Side-chain swaps in a minibinder against a periplasmic heavy metal sensor

The surface that the binder covers on its target, a periplasmic heavy metal sensor from Cytophagales, consists of a helical face rich in arginine and an extended strand at the C-terminus. The 94-residue binder lays two helices against the target and pairs its own first strand with the target's. All structures and effects described here come from computational assessment of the interface, and none has been measured experimentally.

Target sequence: MKKSFIILALVSLSAASAHAQVPAPTAAMQAAVSSQTQRLTQELGLSADQQTRLRKVLLLTRQHMDADRAAHQGDPAGLQTAMAFDRAKSDELIRGVLTPAQYVRYQQNKAARIGQLHTVAH

Starting binder sequence: MFEKILKLLEFLAREAVEDEEADEVELEVEEKDGKIKVRLEVKKDGVKLINEYENGKNKLKMEGKYKNKVHAEEHIDILKEVAKRINEIVKKYL

The two are predicted to dock like this:
């Protein structure tokens, strides 16, 4: 876990400097997190406790990804790397909120959505 | 160089699916004579968000109805961030 000190900041455990770099949540972030939590509740059958914990994880993830964007302006490849790392840590936190069966469905639903991506290159 | 631009644009499109939970995403990239055209279309919450990049310019379009002001602002912020990302990707590697 210490190898991923930036991701440790996403888990909000022990990294004071990472906390200092996280921008405050915006109304837009909170609205997006509420919508995302509602969709996941319908898809997975989340309890009220799981919904509360999930909202916190999703909000923290968005705050850290905003920090990634600010830190990597003009650096598209570095941004991609930082966001992918933050996304992986977000999924670890989500796994801690969900039951094993819920987490499997969560991953299956993400894979199905990615399958809706259509790319055409000429 | 085109392959790197395409890979980064594909990652951007995938972010819309994973991070914004878009219902549908379509990415079209055209390269001709060293120039690049990009169209990224994201359908989310009944609203279609369209970024078209050509010749250093972005056209930002939205089609659909919004639930409220915060919902509309969220979608506008997505369009602006995507436009910024497309510009950075193309300018860095084209």
């Amino acid at each position: 876990m210490k190898k991923s000190f930036i991701i440790l900041a996403l888990v909000s455990l022990s990294a004071a400097s990472a906390h200092a770099q996280v921008p405050a949540p915006t109304a837009a972030m909170q609205a997006a997190v509420s919508s995302q939590t509602q969709r996941l509740t319908q898809e997975l059958g989340l309890s009220a406790d799981q919904q509360t914990r999930l909202r916190k994880v999703l909000l923290l993830t968005r705050q850290h990804m905003d920090a990634d964007r600010a830190a990597h302006q003009g650096d598209p490849a570095g941004l991609q790397t930082a966001m992918a790392f933050d996304r992986a840590k977000s999924d670890e936190l989500i796994r801690g909120v969900l039951t094993p069966a819920q987490y499997v469905r969560y991953q299956q639903n993400k894979a199905a959505r990615i399958g809706q991506l259509h790319t055409v290159a000429h | 160089m085109f392959e790197k631009i395409l890979k980064l644009l594909e990652f951007l499109a995938r972010e819309a699916v994973e991070d914004e939970e878009a219902d549908e995403v379509e990415l079209e990239v055209e390269e001709k004579d060293g120039k690049i055209k990009v169209r990224l279309e994201v359908k989310k919450d009944g609203v279609k968000l369209i970024n078209e990049y050509e010749n250093g310019k972005n056209k930002l379009k939205m089609e659909g109805k919004y639930k409220n002001k915060v919902h509309a602002e969220e979608h506008i912020d997505i369009l602006k961030e995507v436009a910024k990302r497309i510009n950075e990707i193309v300018k860095k590697y084209l």

At the start, the binder's first helix runs past target P76, Q80, M83 and I114, and ends in an acidic stretch that forms salt bridges with target R39, R62 and R87. Binder V25, L27 and V29 make backbone hydrogen bonds along target H118, V120 and H122, while the second helix reaches target A32, R69, G74 and L79. Each variant is built on the best design so far, called the reference, and compared with it. Swaps always refer to binder residues.

1. V17K lowers the predicted affinity. In the first helix, the valine rests against target R113 and I114, whereas the lysine touches only R113. The likely cost is the loss of a nonpolar contact, together with a positive charge placed beside an arginine.

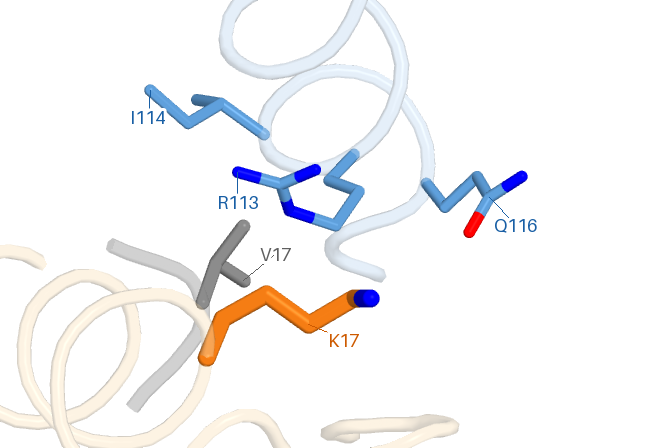
V17K beside target R113, I114 and Q116, with the old side chain in gray, the new one in orange and target residues in blue. Dashes in these pictures mark polar contacts in a single prediction; the text follows the consensus of the predictions, so the two can differ.

2. F11E/E20Y/L27V scores far below the reference. Binder position 11 still touches target Q80, and V27 keeps the strand's backbone bonds while adding a contact with target T119. Binder Y20 trades the salt bridge with target R62 for a hydrogen bond to target R69. That lost charge pair is a plausible cause, although the three swaps cannot be separated.

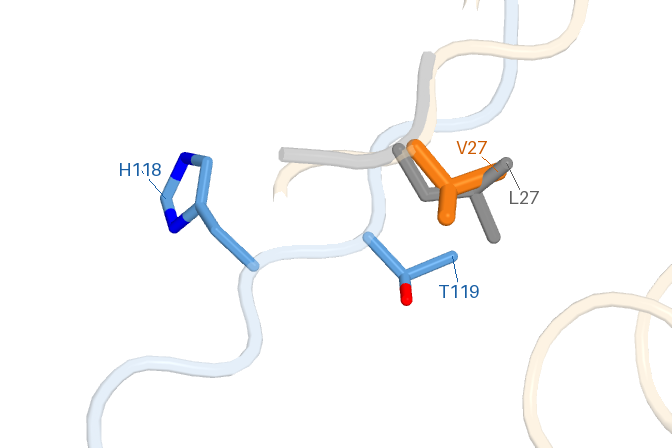
L27V with target H118 and T119.

3. With L8E/H75D, the design ranks far worse. Binder L8, in the first helix, had lain against target P76 and Q80, while H75, in the second, had no stable partner. The variant cannot be placed reliably on the target, so its contacts are unknown. A carboxylate may be a poor substitute for leucine beside a proline ring.

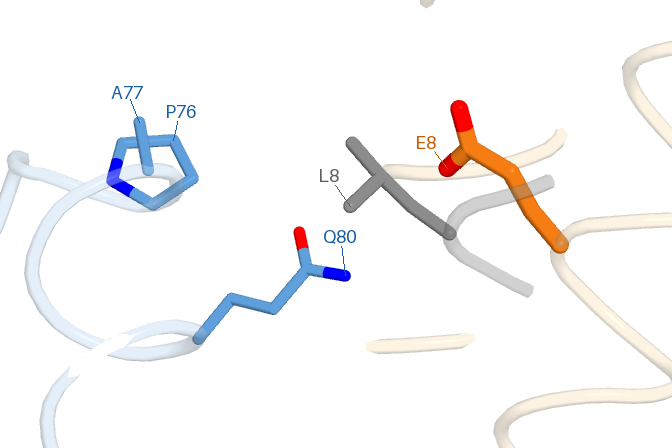
L8E with target P76, A77 and Q80.

4. E10L/F11E leaves the predicted affinity about the same, and the reference stands. These first-helix positions keep their respective partners, target T119 and Q80. Nearby, binder L8 moves from target P76 to A77 and gains a backbone hydrogen bond to Q80, while binder E15 and Y93 lose touch with target M83 and P76. The gains and losses may cancel.

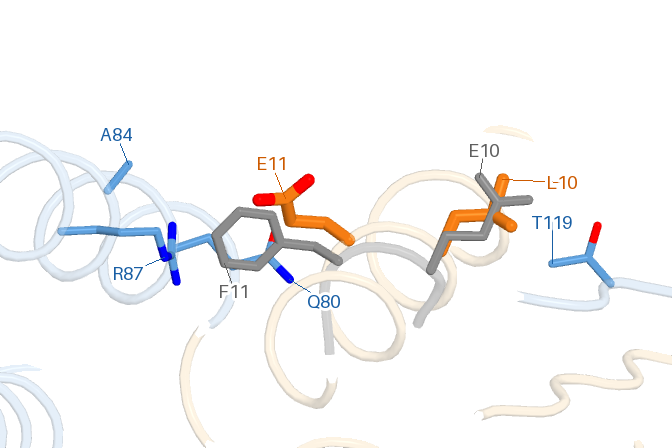
E10L/F11E with target Q80, A84, R87 and T119.

5. The modelled interaction gets weaker with V17E/D19L. Binder E17 keeps the valine's contacts and adds a salt bridge to target R113. Binder L19 retains the aspartate's contacts with target R62 and M65 but cannot pair with R87, and the bridge from binder E20 to target R62 also disappears. The new charge pair apparently fails to repay those lost at the end of the helix.

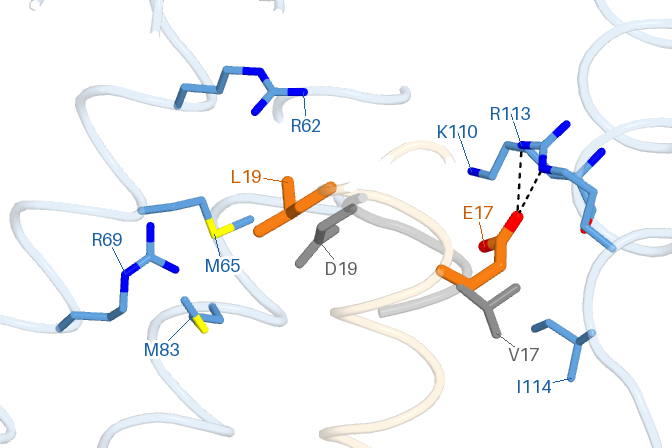
V17E/D19L with target R62, M65, R113 and I114.

6. A16L/E18W ranks better and becomes the reference. Binder E18 had touched target I114 and formed a salt bridge with R87. The tryptophan gives up the bridge but lies against both residues and reaches target K110, where it also makes a backbone hydrogen bond. A broad indole ring plausibly suits the isoleucine and the long arginine and lysine side chains. Binder position 16 has no lasting target contact before or after, but an indirect contribution from leucine remains possible.

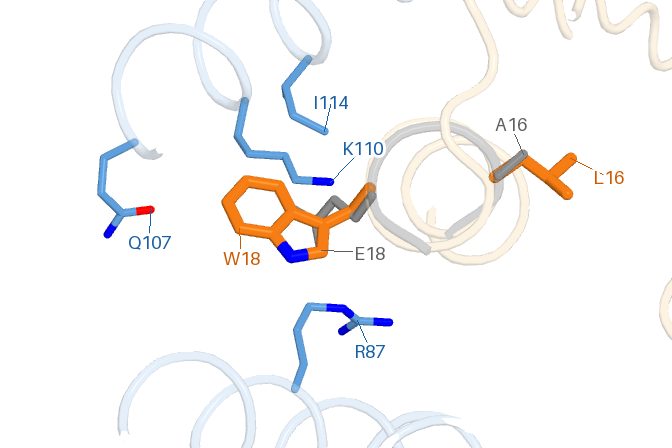
A16L/E18W with target R87, Q107, K110 and I114.

7. Predicted affinity rises with F11N, which is carried forward. The phenylalanine had simply leaned on target Q80, whereas the asparagine both touches it and hydrogen-bonds to it. Binder R14 gains a contact with target I114, although binder W18 lets go of target K110 and binder E21 loses its hydrogen bond to target Q36. This lone swap suggests that a small amide matches the glutamine better than an aromatic ring does.

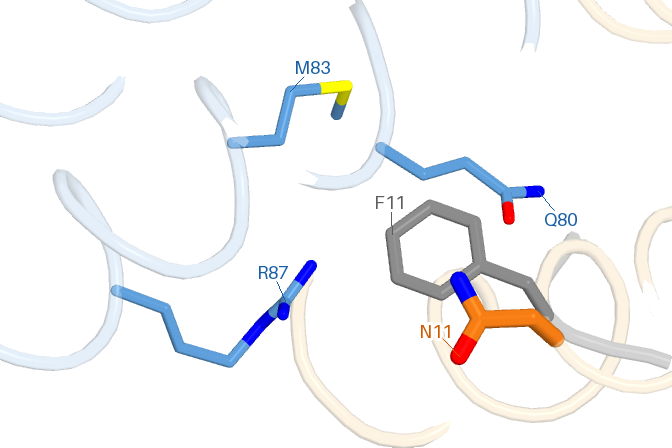
F11N with target Q80, M83 and R87.

8. D23L/L27F makes the modelled interaction much weaker. Binder D23 had paired with target R39, and L27 had contacted target T119 while making backbone bonds to H118 and V120. Both replacements only graze the target, and the binder settles in a different position. The bulkier ring may disturb the strand pairing, with the lost salt bridge adding to the cost.

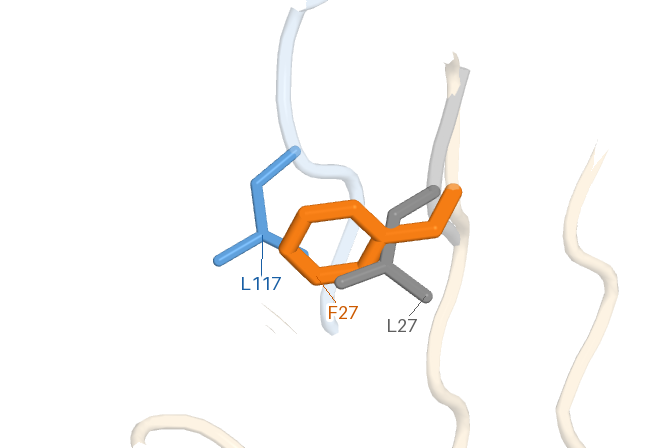
L27F near target L117, with the old binder superimposed on the new placement.

9. L8T/V25Q/R85S ranks far below the reference. Binder L8 had contacted target A77 and Q80, V25 had sat against target L117 within the strand pairing, and R85 had reached target L79 from the second helix. No dependable arrangement of the complex emerges. Polar replacements probably erode the packing in several places at once, though their shares are unknown.

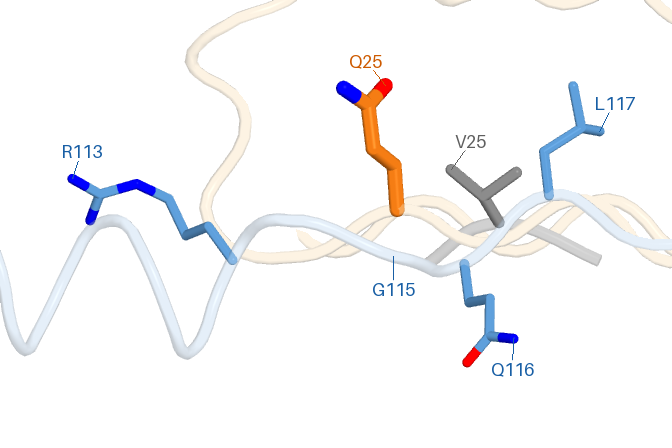
V25Q with target R113, G115, Q116 and L117.

10. E15Q scores below the reference. The glutamate, in the first helix, only brushes target Q80, M83 and R87, while the glutamine settles against M83. Binder W18 regains target K110, and binder L8 loses its backbone bond to target Q80. These contacts do not clearly explain the result, but a negative charge near target R87 may help even without a salt bridge.

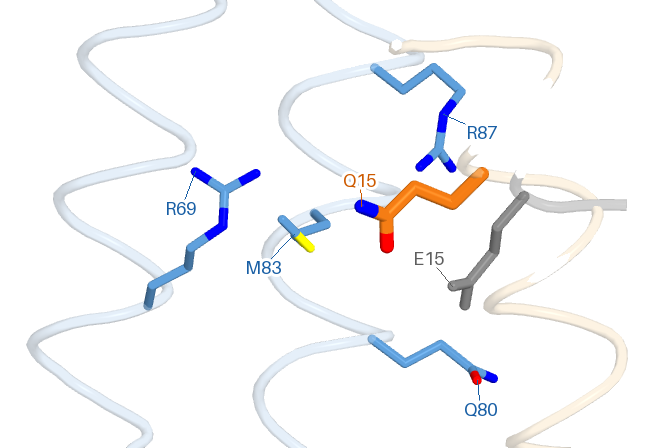
E15Q with target R69, Q80, M83 and R87.

11. For L8A/V25A, predicted affinity falls sharply. Alanine trims away the carbon atoms that binder L8 and V25 had presented to target A77 and L117, and the binder's placement becomes uncertain. Since neither swap adds a polar group, nonpolar bulk seems to matter at one or both positions.

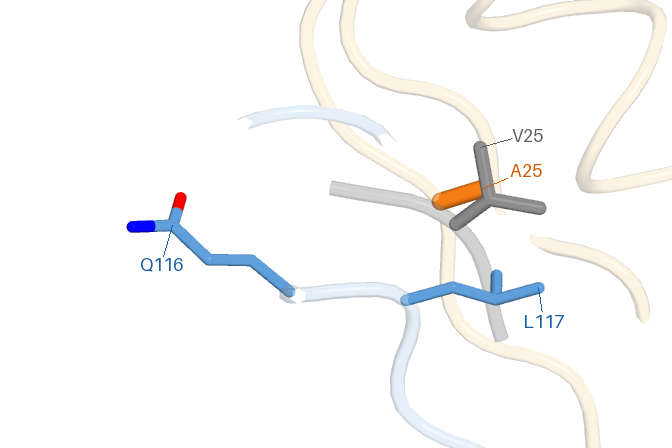
V25A with target Q116 and L117.

12. D19E/K84F ranks far worse. Binder E19 keeps the aspartate's interactions with target R62, M65 and R87. In the second helix, K84 had only skimmed target Q73, and F84 finds no regular partner. The binder nevertheless shifts, its A13 leaves target L117, and its R85 approaches the like-charged target R69. The longer acid may keep its partners only by displacing the helix, but the phenylalanine could also be responsible.

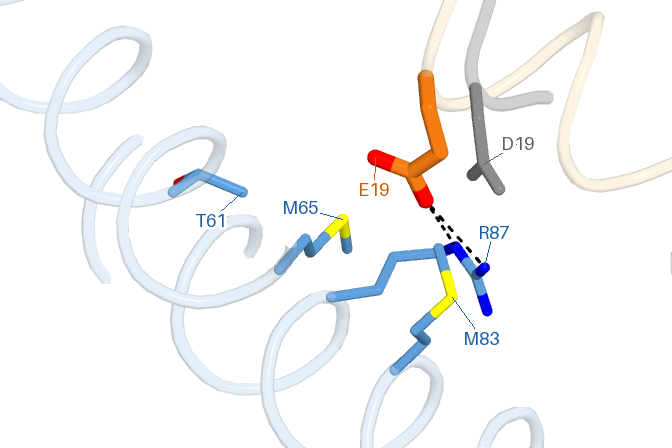
D19E with target T61, M65, M83 and R87.

13. L8E/D19E brings a large drop in predicted affinity. The swaps alter the leucine beside target A77 and the aspartate paired with target R87, and the resulting complex is too uncertain for contacts to be read. Each swap has already appeared in a much poorer variant, so either or both may be at fault.

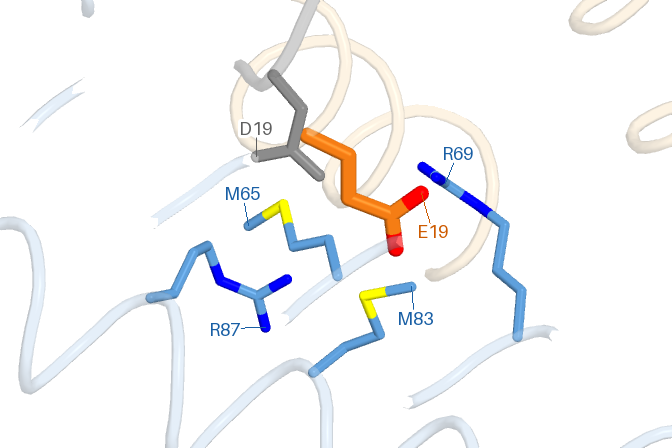
D19E with target M65, R69, M83 and R87.

14. With D77G/R85Y, both in the second helix, the modelled interaction gets far weaker. Binder Y85 keeps the arginine's contact with target L79, adds P76 and hydrogen-bonds to Q80, while binder G77 loses a marginal contact with target A28. The richer contacts do not account for the decline. The binder also shifts, perhaps because glycine loosens the helix or the tyrosine ring needs more room.

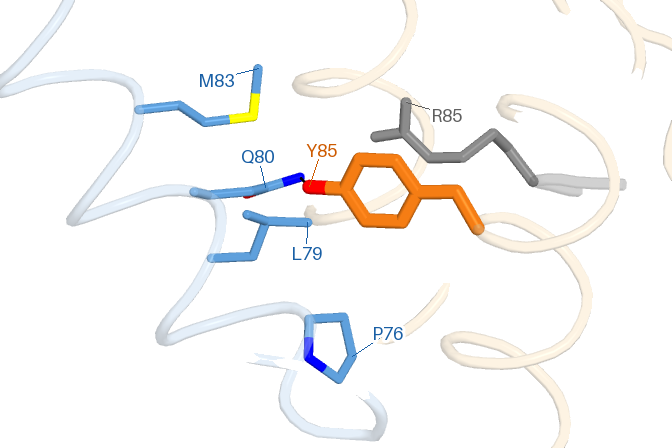
R85Y with target P76, L79, Q80 and M83.

15. E24H/E31K/E74Y scores above the reference and replaces it. Binder E24 had scarcely reached target Q116, whereas H24 lies against target H118. Binder position 31 stays at the fringe of target H122, and Y74 keeps the contact with target A32. New backbone bonding joins binder V25 to target Q116, binder V70 meets target A27, and binder E88 hydrogen-bonds to the backbone of target G74. The longer strand pairing and added helix contacts may outweigh the lost links from binder L8 and D23 to target Q80 and R39, but no single swap can be credited.

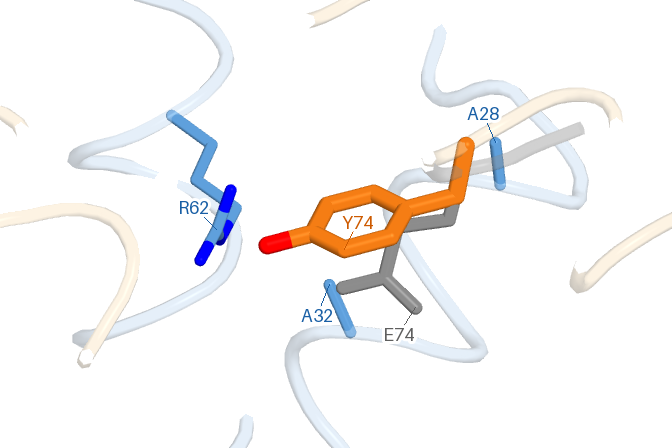
E74Y with target A28, A32 and R62.

16. Predicted affinity falls steeply with V25I/E88K. Binder V25 had rested on target L117 and made backbone bonds to Q116 and H118, but I25 bonds to target R113 and G115 instead. Binder position 88 moves from target G74 to Q73, and the binder's loop at E21 and A22 loses its backbone bonds to target R113. The altered strand pairing is a likely cause, although the charge reversal may contribute.

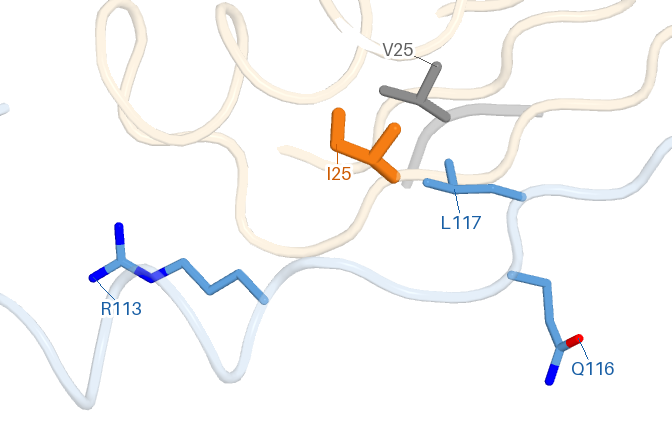
V25I with target R113, Q116 and L117.

The best design overall is variant 15, which carries F11N/A16L/E18W/E24H/E31K/E74Y. It ranks far better than the starting design, and its interface is predicted with confidence.

Final binder sequence: MFEKILKLLENLARELVWDEEADHVELEVEKKDGKIKVRLEVKKDGVKLINEYENGKNKLKMEGKYKNKVHAEYHIDILKEVAKRINEIVKKYL

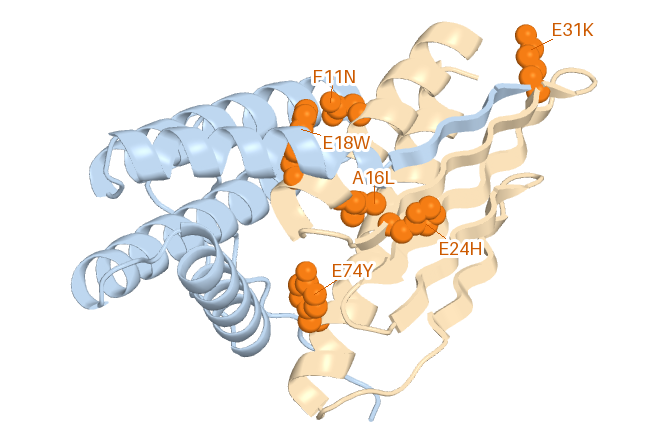
The whole final complex, with the target in pale blue, the binder in pale orange and the side chains that differ from the start as orange spheres.

Against this target, the predictions favor a binder strand that pairs with target Q116 to H122 through V25, L27 and V29. Along the binder's first helix, they favor leucine at position 8 beside target A77, a small amide at 11 for target Q80, and valine at 17 against target I114. Tryptophan at binder position 18, introduced together with L16, covers target R87 and I114. The preferred designs keep binder E15, along with D19, E20 and E21 opposite target R87, R62 and R39, and binder H24, K31 and Y74 are favored as a group.

The predictions disfavor a charge at binder position 17 and the loss of acids near the end of the first helix. Every variant that changes binder L8, D19, V25, L27 or R85 also ranks worse, although always in company with other swaps. Above all, they disfavor changes that shift the binder or disturb its strand pairing, even when the new side chain gains contacts of its own.